Fitting a nanobody to an acidic, partly greasy acyl carrier protein surface

How do you bind a surface where exposed leucine, valine and methionine sit among acidic side chains? The greasy groups favor burial, while carboxylates resist losing water unless they get a polar partner. That is the problem on this acyl carrier protein from the Streptomyces Act minimal polyketide synthase. The structures and binding changes described here all come from computer prediction rather than bench experiments.

Target sequence: MAEFGQAELEEIMRQSMGEDEPVDLSAQDTRTFEELGYDSLAVLEVVNRIARTYEVQLPEEELAEVKTPIGLLAFVKERLRAAA

Starting nanobody: QVQLVESGGGLVQAGGSLRLSCAVSGRIPSGYVPGWFRQAPGKEREFVATISWRSGSTLYADSVKGRFTISRDTAKNMVFLQMNSLKIEDTALYYCAVLKLLAAEGGTYTFNVDYWGQGTQVTVSS

Predicted complex (target, then binder):
């Protein structure tokens, strides 16, 4: 529906944590989900919301090395581009 | 170190309700979440429910969806399992746990469990 980019990821991350404060990632942010306070269930929720919203498959095996939000952003964008 | 102490188990008639409590001593490690498992006689320990400590997001086994509710009180360092519409099949030793979700494929969840409680017995009678 909407295009997926950093702003969309930031909103999904905010929603999955139930926080009122915006998530503000730099374009080359090296922080991991864990460093940002996201536990394994919160990360699963982020991934699941992306998969549902953009109708894309995000297999766990390919995500095992994706530990940062910026890495996830790049992974999803490539998946969406390949599916187009 | 994390220590987990369950309470609230007992005998209840089918269709009844129980509320389990888990007192968490210490800090849950980064990336980990509390949850509940159960083990019926002669069966493997199985996942019941888990909750994100910070966000409150939940995940349930299909067999308990709509009947059980997991919650937490972060100020009191407590985790709860409200069990409604209990069935004989829910009879089990219920364990509080601290776990990390490793995989979620095809409705199957793989967890790493770092800490277990001692368990509290729930017995559902007809």
């Amino acid at each position: 529906m909407a295009e997926f980019g950093q702003a969309e990821l930031e909103e999904i991350m905010r929603q999955s944590m139930g926080e009122d404060e915006p998530v503000d990632l730099s374009a080359q942010d090296t922080r991991t989900f864990e460093e940002l306070g996201y536990d394994s269930l919160a990360v699963l929720e982020v991934v699941n919301r992306i998969a549902r919203t953009y109708e894309v498959q995000l297999p766990e095996e390919e995500l095992a090395e994706v530990k940062t939000p910026i890495g996830l952003l790049a992974f999803v964008k490539e998946r969406l581009r390949a599916a187009a | 170190q994390v220590q987990l102490v369950e309470s609230g188990g007992g005998l209840v008639q089918a269709g009844g309700s129980l509320r389990l409590s888990c007192a968490v001593s210490g800090r849950i490690p980064s990336g980990y979440v509390p949850g509940w498992f159960r083990q019926a006689p002669g069966k493997e320990r199985e996942f019941v429910a888990t909750i994100s400590w910070r966000s409150g997001s939940t995940l349930y086994a299909d067999s308990v969806k709509g009947r059980f509710t997991i919650s937490r009180d972060t100020a009191k360092n407590m985790v709860f399992l409200q069990m409604n519409s209990l069935k004989i099949e829910d009879t089990a030793l219920y364990y509080c746990a601290v776990l990390k979700l490793l995989a979620a494929e095809g409705g199957t969840y793989t967890f790493n469990v770092d800490y277990w409680g001692q368990g509290t017995q729930v017995t559902v009678s007809s």

Numbering runs sequentially along each chain, with no antibody scheme. Edits are always in the nanobody, and each variant is compared with the parent sequence, meaning the best design so far.

The first variant is S30R+L59I+L102T. In CDR1, S30 grazes target E34; in CDR2, L59 rests on target L41; and in CDR3, L102 has no stable partner. Predicted binding is essentially unchanged, so the parent stays. R30 lies against target E35 without forming a salt bridge, and I59 preserves the greasy contact.

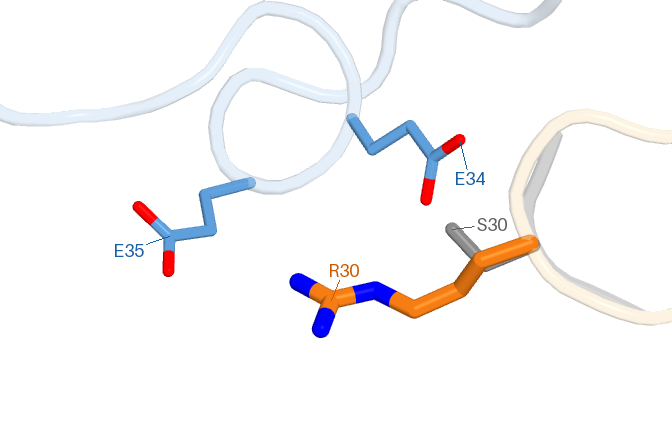
S30R beside target E34 and E35, with the old side chain gray, the new one orange and target residues blue. The close-ups each come from a single predicted structure, whose polar contacts are dashed; the text counts only contacts that most of the models share.

Next comes G31Y, at a CDR1 glycine whose backbone hydrogen-bonds to target S40. This is predicted to boost binding, and it becomes the parent sequence. Tyrosine keeps those bonds and lays its ring against target E34, D39, S40 and V43. The added packing apparently outweighs the loss of a salt bridge between binder K100 and target E34.

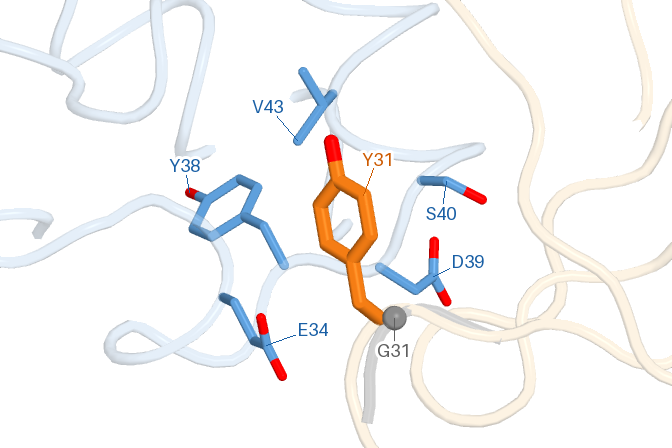
G31Y with target E34, Y38, D39, S40 and V43.

T50A+S52G+T58L alters CDR2, where both threonines brush target L41 and S52 hydrogen-bonds to target D39. The variant performs on a par with the parent in silico and is set aside. G52 cannot make the side-chain bond, but binder S55 now bonds to target D39, which may compensate.

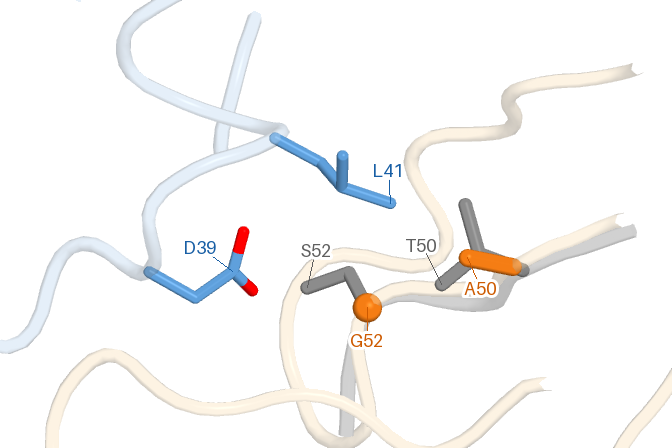
S52G and T50A near target D39 and L41.

Y31G+S57R+K100V removes the ring covering target E34, D39, S40 and V43. It also replaces S57, in light contact with target S16, L41 and E45, and K100, which skims target S40. It is predicted to bind worse. R57 bonds to the backbone of target Q15 and S16 but approaches the positive target R49. Lost ring packing and charge repulsion could both contribute.

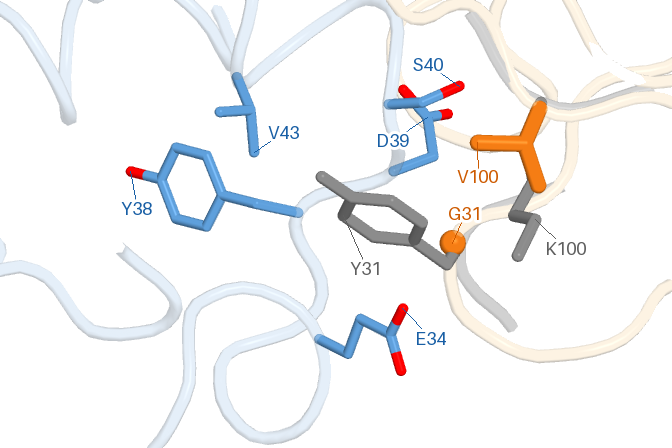
Y31G and K100V with target E34, Y38, D39, S40 and V43.

In S30L+Y31F+L101I, the outgoing residues are S30, now hydrogen-bonded to target E34, the same tyrosine, and L101, which lies across target S40, L41 and L44. This variant underperforms in silico. F31 and I101 retain their predecessors' contacts, whereas leucine offers the target E34 carboxylate no hydrogen bond. That makes S30L a suspect, though it is not tested alone.

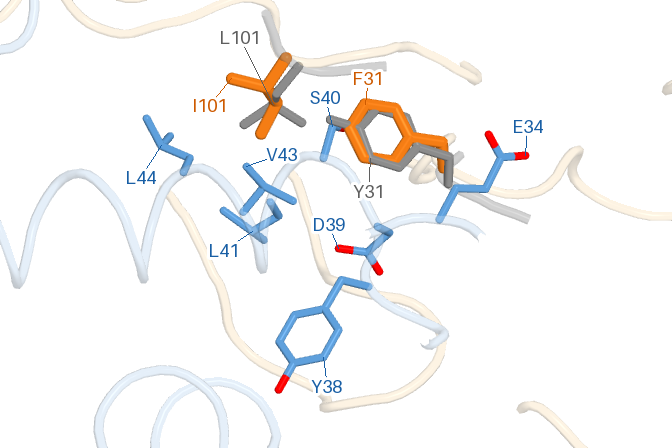
Y31F and L101I with target E34, Y38 through L41, V43 and L44.

S30R+T50Q+E105L replaces the serine bonded to target E34, a threonine near target L41, and a CDR3 glutamate at the edge of target L58, P59 and E60. Predicted binding diminishes sharply, and no reliable bound arrangement emerges. S30R was tolerated in an earlier background, but without trustworthy contacts the cause stays open.

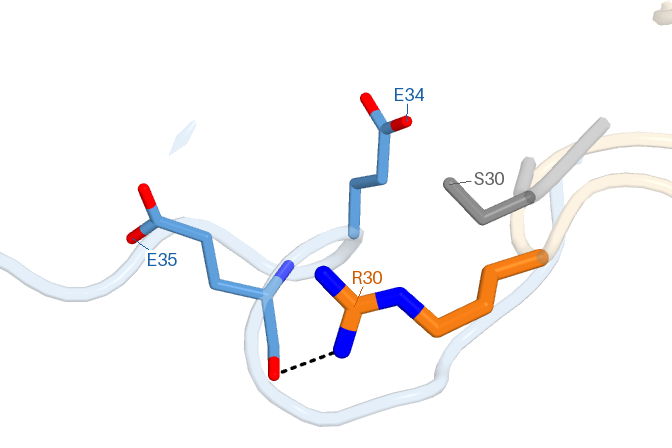
S30R alongside target E34 and E35.

Y31G+S57R+E105G takes away the ring around target S40, along with the light contacts of S57 near target S16 and E105 near target E60. It is predicted to bind worse. G105 has no lasting contact, and R57 again nears target R49. Binder K100 regains its salt bridge to target E34, seemingly too little to offset the losses.

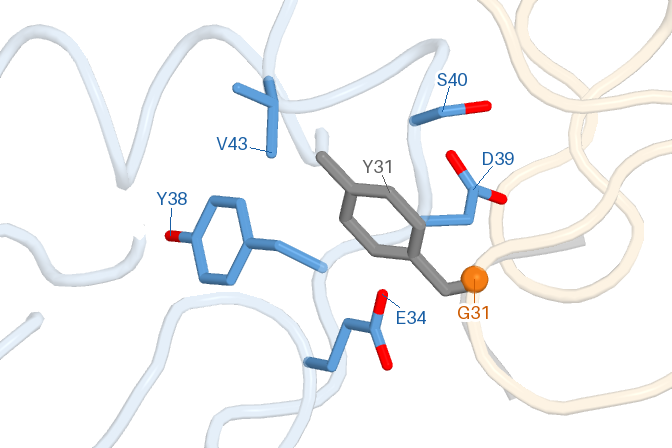
Y31G with target E34, Y38, D39, S40 and V43.

T50R+S52T+S57H changes the CDR2 residues facing target L41, D39 and S16, including the serine bonded to D39. It underperforms badly in silico, with no dependable model of the complex. All the replacements are larger, so crowding is a reasonable but unverified guess.

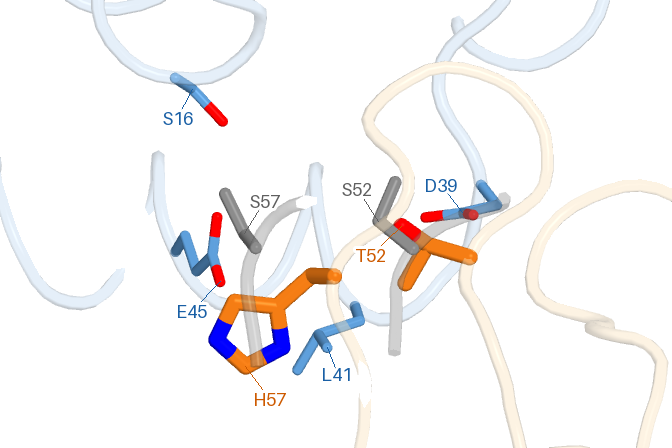
S57H and S52T near target S16, D39, L41 and E45.

S52A, on its own, removes just the hydroxyl that bonds to target D39. The edit is predicted to diminish binding. Alanine only brushes target D39 and L41, and unlike in the S52G variant, no substitute bond appears. The acid therefore seems to need a polar partner from this loop.

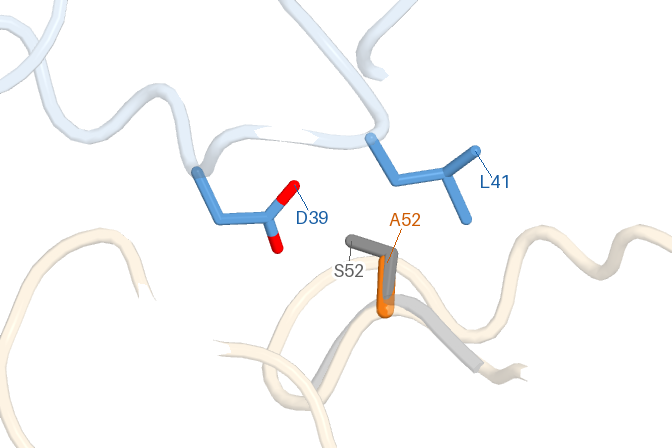
S52A next to target D39 and L41.

Y31H+S52K+E105I swaps the ring over target V43, the hydroxyl on target D39 and the glutamate skirting target P59. It is predicted to bind far worse, and its placement is too uncertain to interpret. Lysine might seem a natural match for aspartate, but it could be too long for a spot that serine fills.

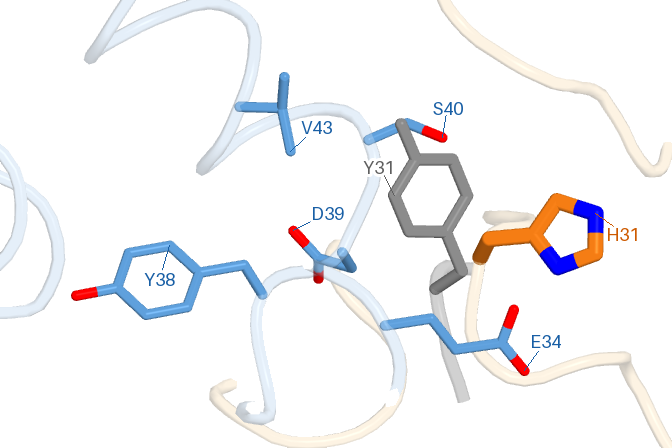
Y31H with target E34, Y38, D39, S40 and V43.

Y31G+S57R+E105D again gives up the tyrosine's packing around target S40 and the glancing contacts near target S16 and E60. The variant underperforms in silico. R57 now forms a salt bridge with target E45, though still close to target R49, and binder K100 pairs with target E34. Extra ion pairs evidently do not rescue this combination.

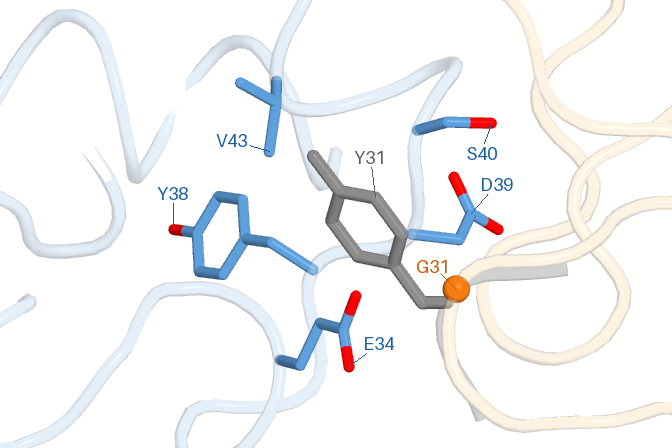
Y31G and target residues E34, Y38, D39, S40 and V43.

S57N+A103G+T110H replaces the serine near target S16 and two CDR3 residues: A103, which rests on target E60, and T110, which has no regular partner. It outperforms the parent in silico, and all three edits carry forward. N57 hydrogen-bonds to the backbone of target S16 without bringing a positive charge. H110 packs against and bonds to target E60, while G103 recedes from it. The new polar pairings plausibly help, although their shares cannot be separated.

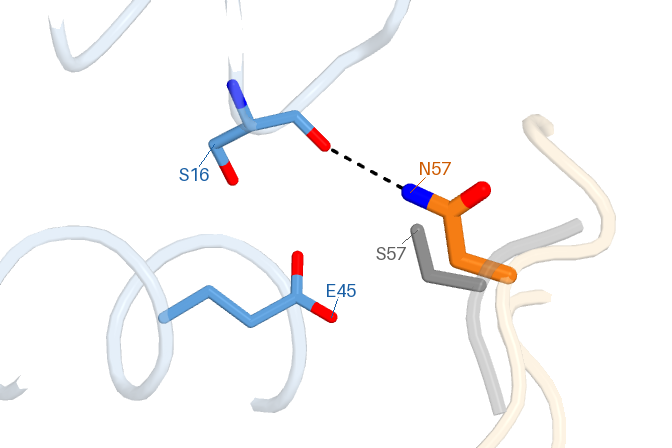
S57N between target S16 and E45.

Y31W enlarges the ring lying on target E34, D39, S40 and V43. Predicted binding holds level, so tyrosine stays. Tryptophan keeps those contacts and adds target Y38, suggesting that tyrosine already covers the useful surface.

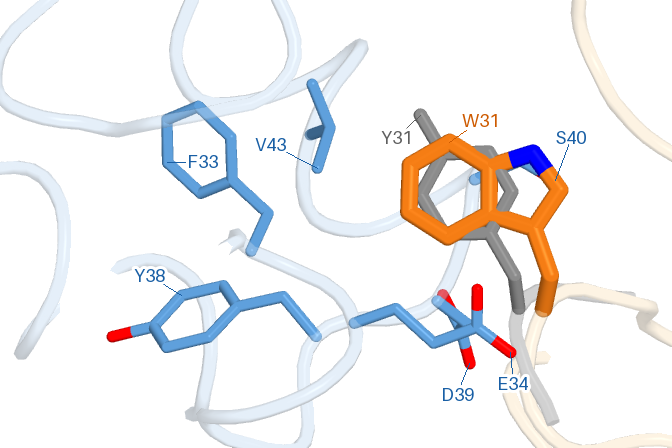
Y31W with target F33, E34, Y38, D39, S40 and V43.

Y32E+L99F+L101F changes Y32, which grazes target D39, L99, which grazes target S40, and L101, which covers target S40, L41 and L44. It is predicted to bind better and becomes the parent sequence. F101 keeps the same partners and the backbone bond to target S40, while E32 and F99 remain peripheral. Phenylalanine may fill the hydrophobic patch more snugly, but the contacts do not explain the gain.

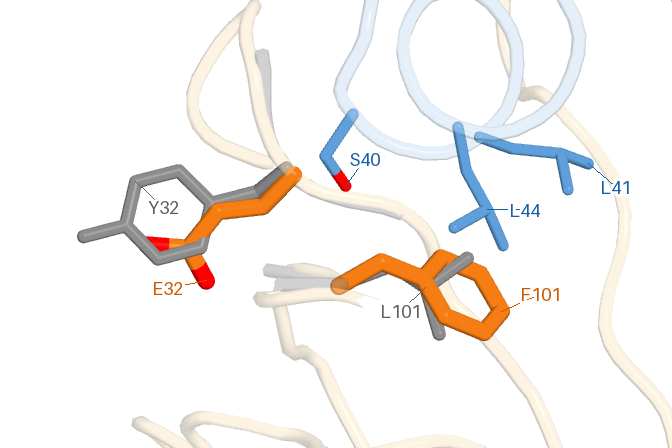
L101F and Y32E with target S40, L41 and L44.

Y31G+K100V+G107E replaces the ring spanning target E34 to V43, the lysine beside target S40, and a CDR3 glycine with no consistent contact. It underperforms by a wide margin in silico. V100 settles against target S40 and E107 finds no partner. Every variant containing Y31G has lost ground, which points to the missing ring, though an added acid may also suit this negative surface poorly.

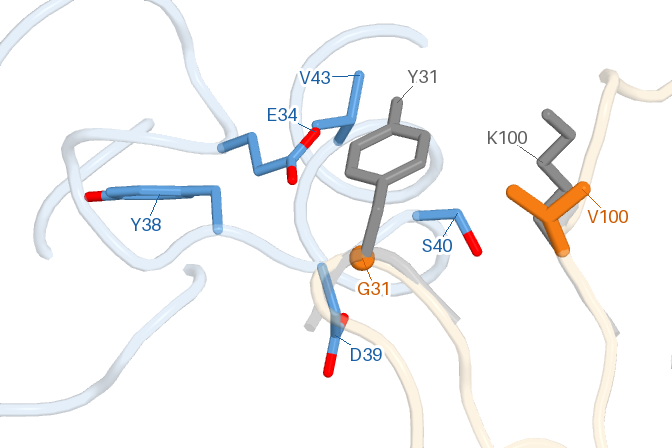
Y31G and K100V near target E34, Y38, D39, S40 and V43.

Y31Q+G103A+Y109F alters that ring, the glycine skimming target L44 and E60, and the CDR3 tyrosine resting on target L44. These edits are predicted to diminish binding greatly. Q31 keeps the backbone bonds but packs only against target E34. F109 still meets target L44, and A103 returns to target E60 as binder H110 loses its packing there. Reduced coverage at both sites is a likely cause.

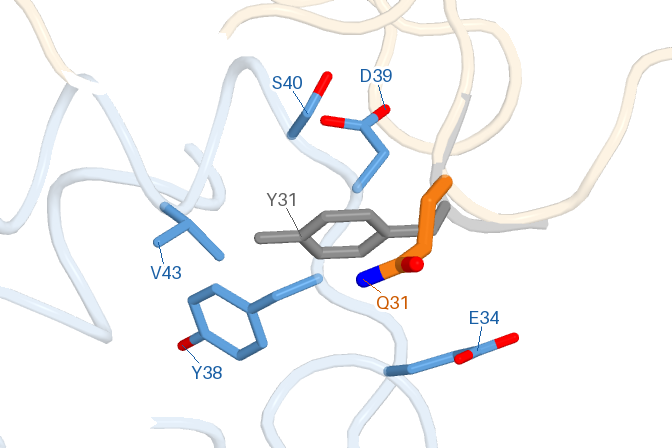
Y31Q with target E34, Y38, D39, S40 and V43.

S52A+F99R+Y109I removes the hydroxyl bonded to target D39, a ring near target S40 and another on target L44. It is predicted to bind much worse, with no credible docked structure. S52A was unfavorable alone, and the other edits may deepen that loss.

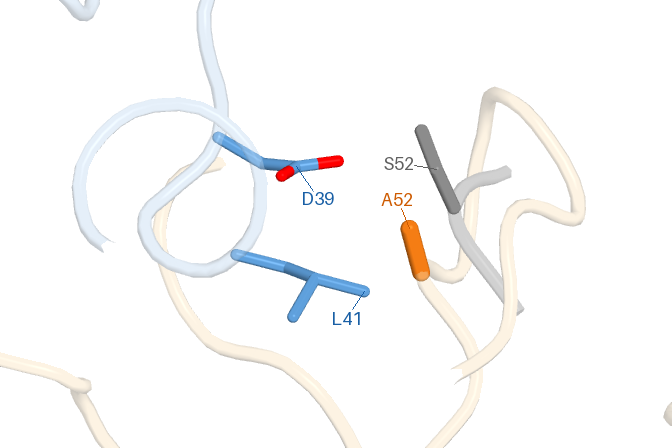
S52A beside target D39 and L41.

The best design overall carries G31Y+Y32E+S57N+L99F+L101F+A103G+T110H. It is predicted to bind far better than the starting nanobody, although its modelled interface is only moderately confident.

Final nanobody: QVQLVESGGGLVQAGGSLRLSCAVSGRIPSYEVPGWFRQAPGKEREFVATISWRSGNTLYADSVKGRFTISRDTAKNMVFLQMNSLKIEDTALYYCAVFKFLGAEGGTYHFNVDYWGQGTQVTVSS

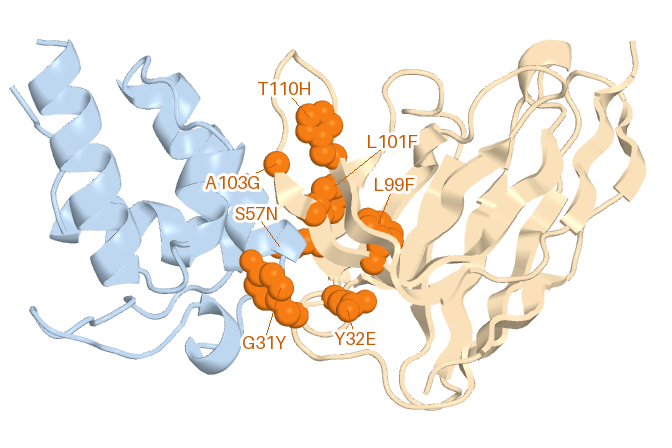
The final complex, with the target pale blue, the nanobody pale orange and side chains that differ from the start as orange spheres.

The predictions favor a binder centered on target S40, held by backbone hydrogen bonds from binder positions 31 and 101. Position 31 does best with tyrosine or tryptophan reaching across target E34, D39 and V43. Target L41 and L44 favor hydrophobic cover, supplied here by binder L59, F101 and Y109.

Around that core, the predictions favor compact polar partners: binder S52 for target D39 and, on evidence from combined edits, S30 for target E34, N57 for the target S16 backbone and H110 for target E60. They argue against losing the ring at 31, leaving target D39 unpaired or loading CDR2 with bulky residues. Adding positive charge simply because the target is acidic gets no support, since no variant introducing arginine or lysine outperforms its parent in silico.